The starting design is an 84-residue minibinder that lays its third helix across several strands and a small helical patch of its target, the chemotaxis protein CheW from Haloarculaceae.

Target sequence: MTAAVAGDALPEQVLEFTLGAERYCVGLDDVEEIVTADSVTPLPNTAPAVAGVMDLRGSTTTIIDPSVVLEVPDTHQYQQVVVFDGEDRLGWLVDSVERVSGFRDAAVDTVPDSPYLNGVISDDGQFTIWLDPAAVTSAVDAA

Starting design: PSEREAVFERANRILRELADGGYRLAPAPDEDAEELEEEGYLALTLTDPDGNEAEIDYLEFEDTDAMIEFKLARAIKKIRRARQ

Co-folded model of the target and the binder:
């Protein structure tokens, strides 16, 4: 049995991606698919973080711009949408999907008062911000 | 090398980084394989040392290494879950 959620263990694998100059990740098991960001239809009168919708194989997927929730500076050239597993068909615009990583001896620092982060992973002198997708998504819906 | 061969070689390189030896890639049996390749897709099957197989989401010739890596990681996970 794998360890409990975030505060107790790293996922075995993460998907790394960029927003702006920063490196982020989510647990690989959270991701359903990755598609090219080229068919997002904007919707009027939605929260600022809602970029629009995509039709993926007959299913409508709501597309979120997580950089709005995370307040990442707005110089993005979104290359992919990361679609999350679950009944709420949601995808995130990301600048670039970089790699699948398994951390061997990474340190994880929890960050108090940071509702979107499970932690910051330090590995080999590099830092990756480990996000909680549900928390980020809830911030869109609450806004 | 052809685009097909280049994507296949990239996929093999990435597979070696994701998993220890013993996993193999081969063309998937697909009656539409020639049409898929004309459209820029390559269908592959992943096999572990015990002979368990999983199909890989179609690779696109223009997939980035990260997208290929994701598709391979997903196939490895399918095989590991089937073992249990």
């Amino acid at each position: 049995m794998t360890a409990a959620v975030a505060g107790d263990a790293l996922p075995e694998q993460v998907l790394e991606f960029t927003l702006g100059a920063e490196r982020y990740c989510v647990g690989l098991d959270d991701v359903e698919e990755i598609v090219t960001a080229d068919s997002v239809t904007p919707l009027p009168n939605t929260a600022p973080a809602v970029a629009g919708v995509m039709d993926l194989r007959g299913s409508t997927t709501t597309i979120i711009d997580p950089s709005v929730v995370l307040e990442v500076p707005d110089t993005h050239q979104y290359q992919q949408v990361v679609v999350f597993d679950g009944e709420d068909r949601l995808g995130w615009l990301v600048d670039s999907v970089e790699r699948v990583s398994g951390f061997r001896d990474a340190a994880v620092d929890t960050v108090p008062d940071s509702p979107y982060l499970n932690g910051v992973i330090s590995d080999d002198g590099q830092f990756t911000i480990w996000l909680d997708p549900a928390a980020v998504t809830s911030a869109v819906d609450a806004a | 090398p052809s685009e097909r061969e280049a994507v296949f070689e990239r996929a093999n390189r990435i597979l070696r980084e994701l998993a220890d030896g013993g996993y193999r890639l081969a063309p998937a049996p697909d009656e539409d394989a020639e049409e898929l390749e004309e459209e820029g897709y390559l269908a592959l099957t992943l096999t572990d040392p015990d002979g368990n197989e999983a199909e890989i989401d179609y690779l696109e010739f223009e997939d980035t290494d990260a997208m290929i890596e994701f598709k391979l990681a997903r196939a490895i996970k399918k095989i590991r879950r089937a073992r249990q």

The structures here are predicted, and every effect on binding is a computational judgment of the modelled interface, not a measurement.

At the center, the binder's F70 rests against target L28, V31, E33 and I34. Nearby, binder A66 touches target V97 and E98, M67 meets target Q80, and E69 and A73 lie against target V100, with E69 also hydrogen-bonding to its backbone. Farther along the helix, R74 forms a salt bridge with target E32 and hydrogen-bonds to its backbone, while K77 and R81 pair with target D29. Each mutant is made from the template, the best binder design so far.

## Tyrosine at 74

What does R74Y do to the starting design? It is expected to hurt badly. Arginine engages both the charge and the backbone of target E32, whereas the tyrosine mutant cannot be placed reliably on CheW. A rigid, neutral ring is probably a poor substitute for a flexible cation beside this acidic strand.

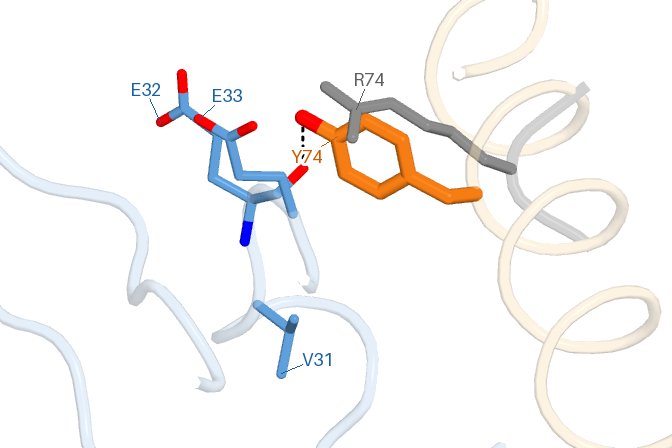
R74Y beside target V31, E32 and E33, with the old side chain gray, the new one orange and target residues blue. Only one of the repeated predictions is pictured each time, with dashes for its possible hydrogen bonds; the text counts only contacts that most of the models share.

## Tyrosine at 70

Does F70Y, which adds only a hydroxyl, matter? The calculation strongly disfavors it and finds no dependable binding arrangement. F70 lies among the nonpolar side chains of target L28, V31 and I34, where a hydroxyl may lack either room or a hydrogen-bond partner.

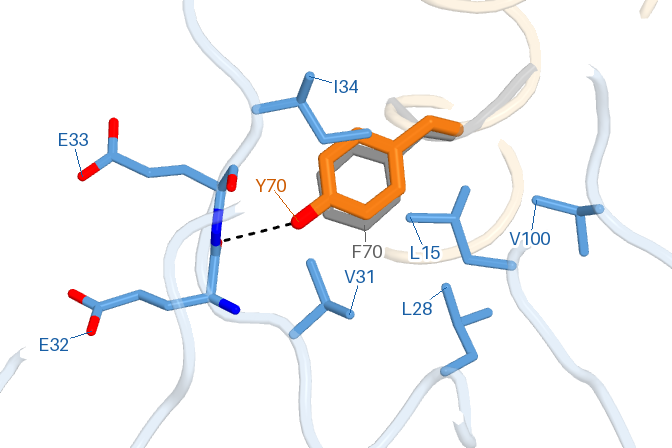
F70Y among target L15, L28, V31, I34 and V100.

## Isoleucine at 77

How does K77I fare? This substitution is expected to hurt a great deal. Isoleucine cannot reproduce the lysine's salt bridge with target D29, and the binder's placement becomes uncertain. A hydrocarbon side chain likely leaves that carboxylate short of a polar partner.

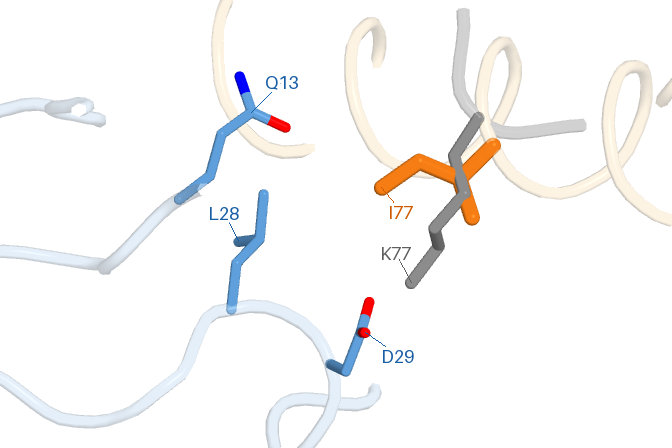
K77I near target Q13, L28 and D29.

## Leucine at 69

What happens with E69L? The mutant is heavily disfavored, with no clear docking position. Leucine might seem a natural neighbor for target V100, but the glutamate both touches that valine and hydrogen-bonds to its backbone. A leucine side chain can offer only the nonpolar contact, which may explain the loss.

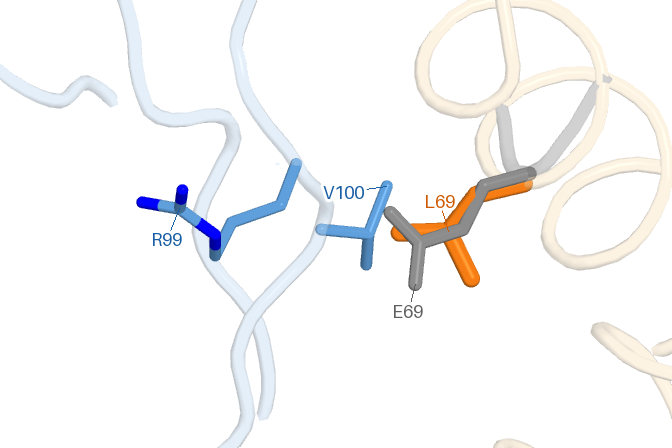
E69L laid onto the template's pose, with target R99 and V100.

## Leucines at 69 and 70

And if the substitutions are paired as E69L/F70L? Predicted binding again suffers greatly. The model no longer settles on an interface once the binder's link to the target V100 backbone and its central ring are both replaced. Since E69L is damaging alone, this mutant says little about F70L.

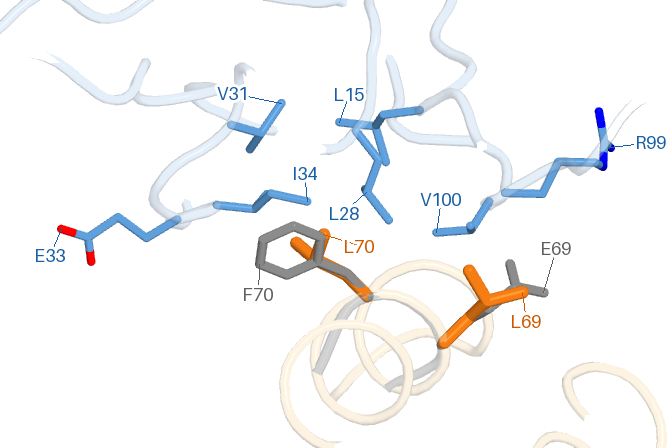
E69L/F70L laid onto the template's pose, with target L28, V31, I34, R99 and V100.

## Lysine at 74

Does R74K, one cation for another, make a difference? It is expected to help, and the mutant becomes the template. Lysine keeps the hydrogen bond to the backbone of target E32 but gives up the salt bridge, so that bridge appears dispensable. The smaller charged tip may fit better against the strand, though the contacts alone do not explain the gain.

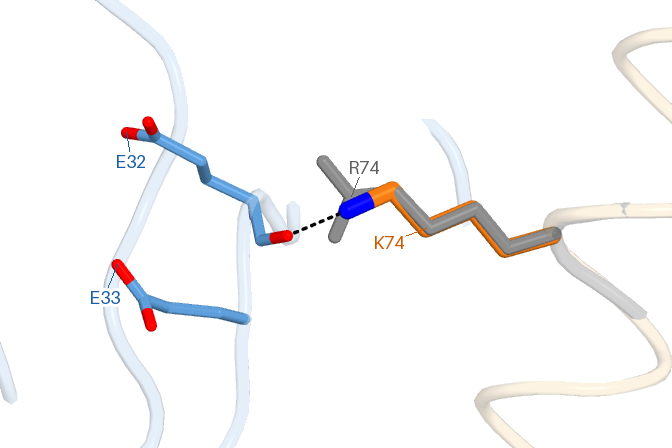
R74K next to target E32 and E33.

## Leucine at 70

What does F70L do by itself on this template? It is sharply disfavored by the calculation. Where phenylalanine spans target L28, V31, E33 and I34, leucine yields no trustworthy complex. Being hydrophobic is apparently not enough, and the site seems to prefer a broad, flat ring.

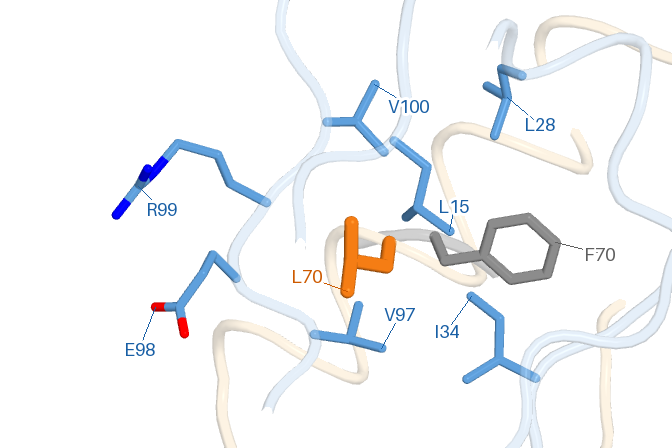
F70L with target L15, L28, I34 and V100.

## Isoleucine at 66, tyrosine at 69

How is A66I/E69Y received? The pair is expected to hurt severely. In the template, A66 sits against target V97 and E98, while E69 touches target R99 and V100 and bonds to the latter's backbone. The mutant has no well-defined placement. Crowding at 66 or a lost hydrogen bond at 69 could be responsible, and the two cannot be separated here.

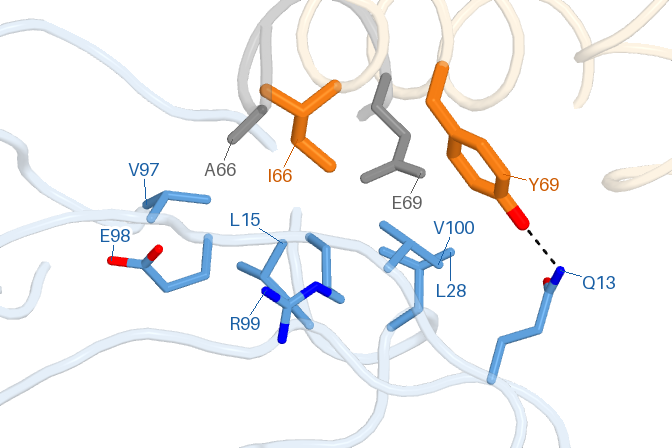
A66I/E69Y along target V97, E98, R99 and V100.

## Phenylalanine at 18, leucine at 70

What comes of L18F/F70L? The calculation strongly disfavors it, although an interface does form. On the binder's first helix, F18 reaches target V100, where L18 had no consistent contact. L70 keeps the old ring's neighbors, and K74 gains a salt bridge with target E32. However, binder A66, E69 and A73 lose touch with target E98, R99 and V100, respectively, suggesting a less snugly seated helix.

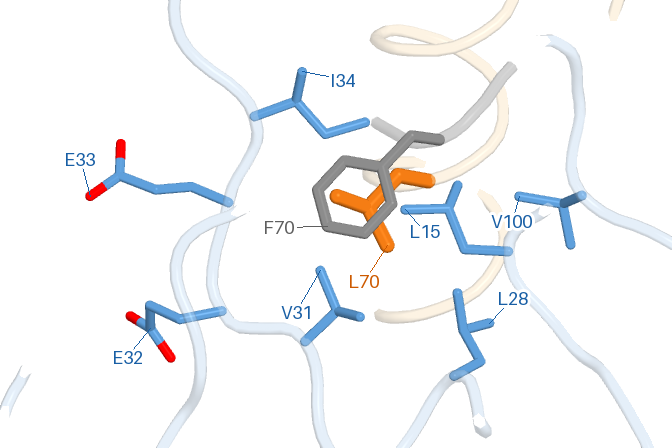
F70L amid target L28, V31, E33, I34 and V100.

## Aspartate at 66, leucine at 70

Where does A66D/F70L land? It falls far below the template in the calculation, and its position on CheW is unresolved. Aspartate puts a negative charge where alanine touched target V97 and the acidic E98, which could be repulsive. F70L is already very costly alone, though, so the effect of A66D remains unknown.

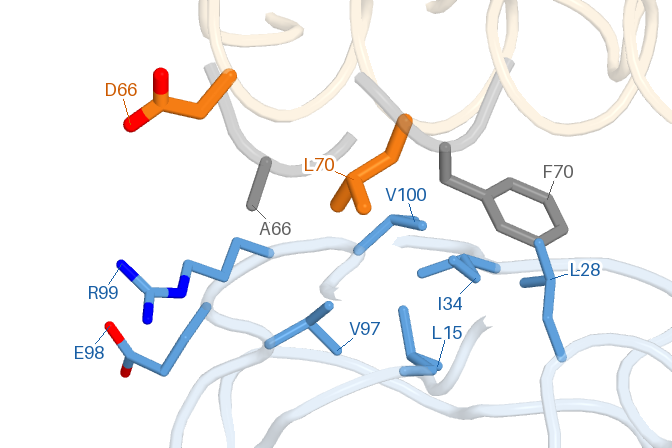
A66D/F70L with target L28, I34, V97, E98 and V100.

## Leucine at 74

What follows from K74L? A large loss in binding is expected. The leucine side chain cannot donate the lysine's hydrogen bond to the backbone of target E32, and no convincing complex emerges. As with tyrosine, the likely problem is the absence of a long, charged donor.

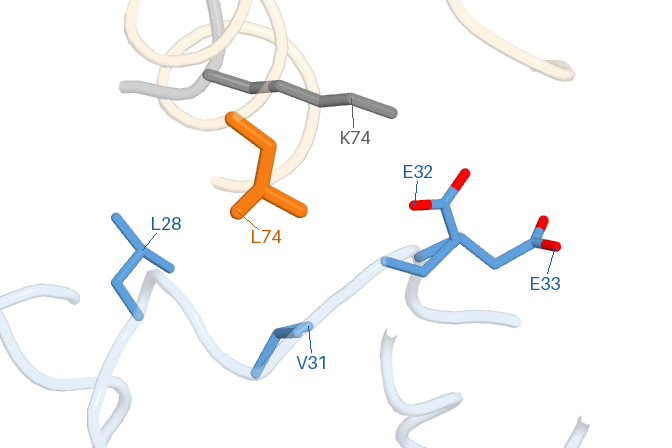
K74L beside target L28, V31, E32 and E33.

## Glutamine at 77

Which way does K77Q go? It is favored by the calculation and joins R74K in the template. A hydrogen bond to target D29 replaces the salt bridge. Binder K74 also shifts from the backbone of target E32 to those of L28 and V31, and now leans against L28. Taken with K77I, this suggests that position 77 needs polarity more than charge, though some of the gain may come from the repositioned K74.

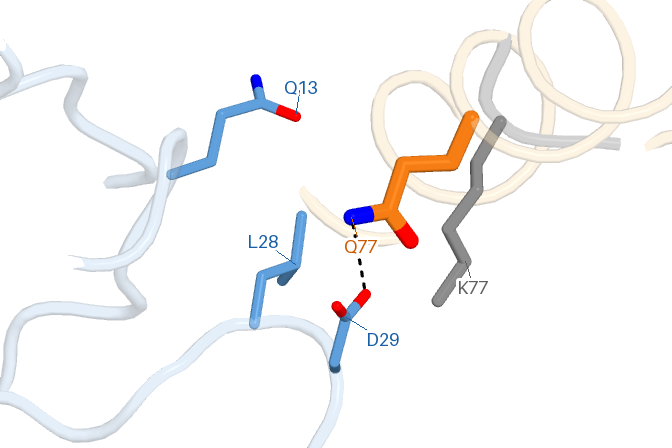
K77Q near target Q13, L28 and D29.

## Histidine at 74

How about K74H? It is expected to hurt considerably. Histidine keeps the hydrogen bond to the backbone of target V31 and touches E32, but loses both the bond and the contact with L28. Binder F70 also parts from target E32. The shorter, mostly neutral ring presumably cannot bridge the backbone sites as lysine does.

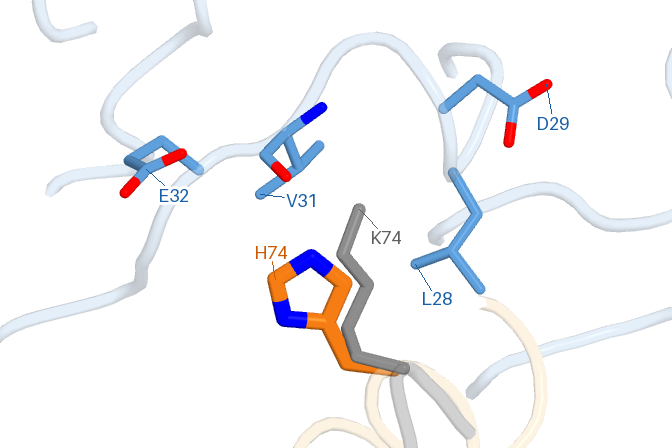
K74H with target L28, D29, V31 and E32.

## Arginine at 6

Does A6R change anything? The calculation is essentially indifferent, so the template stays as it is. Neither alanine nor arginine at this first-helix position makes lasting contact with CheW, which probably explains why the added charge matters so little.

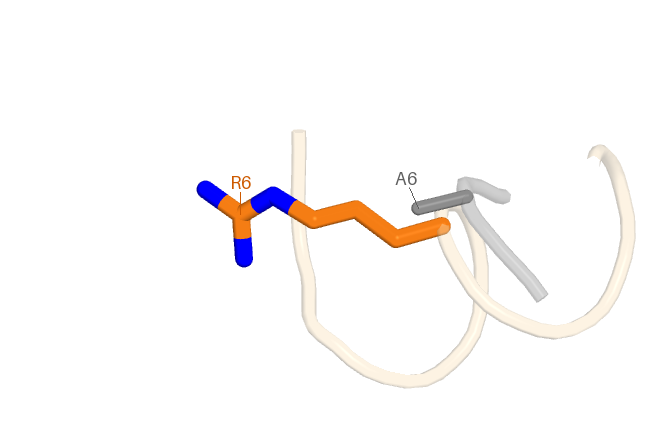
A6R on the binder, with no target residue close enough to draw.

## Tyrosine at 18, proline at 58

What should we expect of L18Y/Y58P? Together they are expected to help, and both enter the template. Unlike the leucine it replaces, Y18 engages the target, hydrogen-bonding to Q13 and resting against V100, while binder E69 gives up its packing with that valine. Position 58 lies in a binder loop and has no persistent target contact before or after. The new tyrosine is the more visible explanation, but proline could help by stiffening the loop, and neither is tested alone.

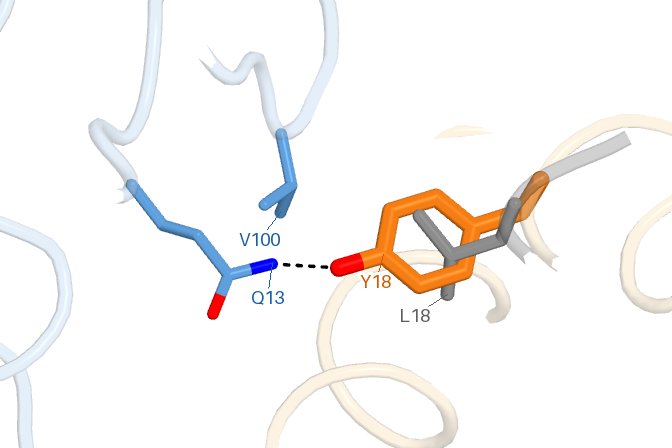
L18Y with target Q13 and V100.

## Valine at 56

What is the effect of I56V? Predicted binding is about the same, and the substitution is not carried forward. This binder loop position does not steadily touch CheW with either side chain, so trimming a carbon plausibly leaves the interface undisturbed.

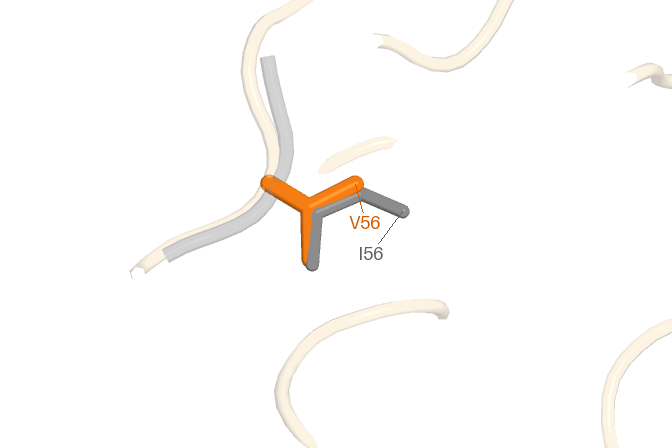
I56V on the binder, with no target residue near enough to show.

## What CheW asks of a binder

The best design carries L18Y/Y58P/R74K/K77Q. The calculation favors it by a wide margin over the start and models its interface with confidence.

Final design: PSEREAVFERANRILREYADGGYRLAPAPDEDAEELEEEGYLALTLTDPDGNEAEIDPLEFEDTDAMIEFKLAKAIQKIRRARQ

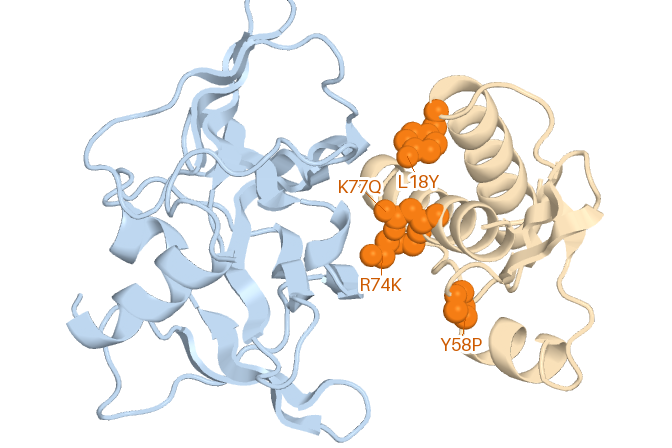
The whole final complex, with CheW pale blue, the binder pale orange and side chains that differ from the start as orange spheres.

The predictions favor a helix with a hydrophobic center and polar anchors on either side. At binder position 70 they prefer phenylalanine, covering target L28, V31 through I34, and V100. They favor glutamate at 69 for the backbone of target V100, lysine at 74 for the backbones of target L28 and V31, and a polar residue at 77 for target D29, with glutamine the best of those tried. Tyrosine at 18 extends the interface to target Q13, though its benefit is seen only together with proline at 58.

Binder A66, M67, A73 and R81 complete the modelled interface, with the alanines lying against the target strand from V97 to V100, M67 meeting target I34, V35 and Q80, and R81 pairing with target D29. None of these is varied alone, so their preferences remain open.

The predictions argue against tyrosine or leucine at 70, against tyrosine, histidine or leucine at 74, and against trading the polar side chains at 69 and 77 for hydrophobic ones. On this face of CheW, they favor keeping the central ring and surrounding it with side chains that can hydrogen-bond to the exposed backbone and to D29.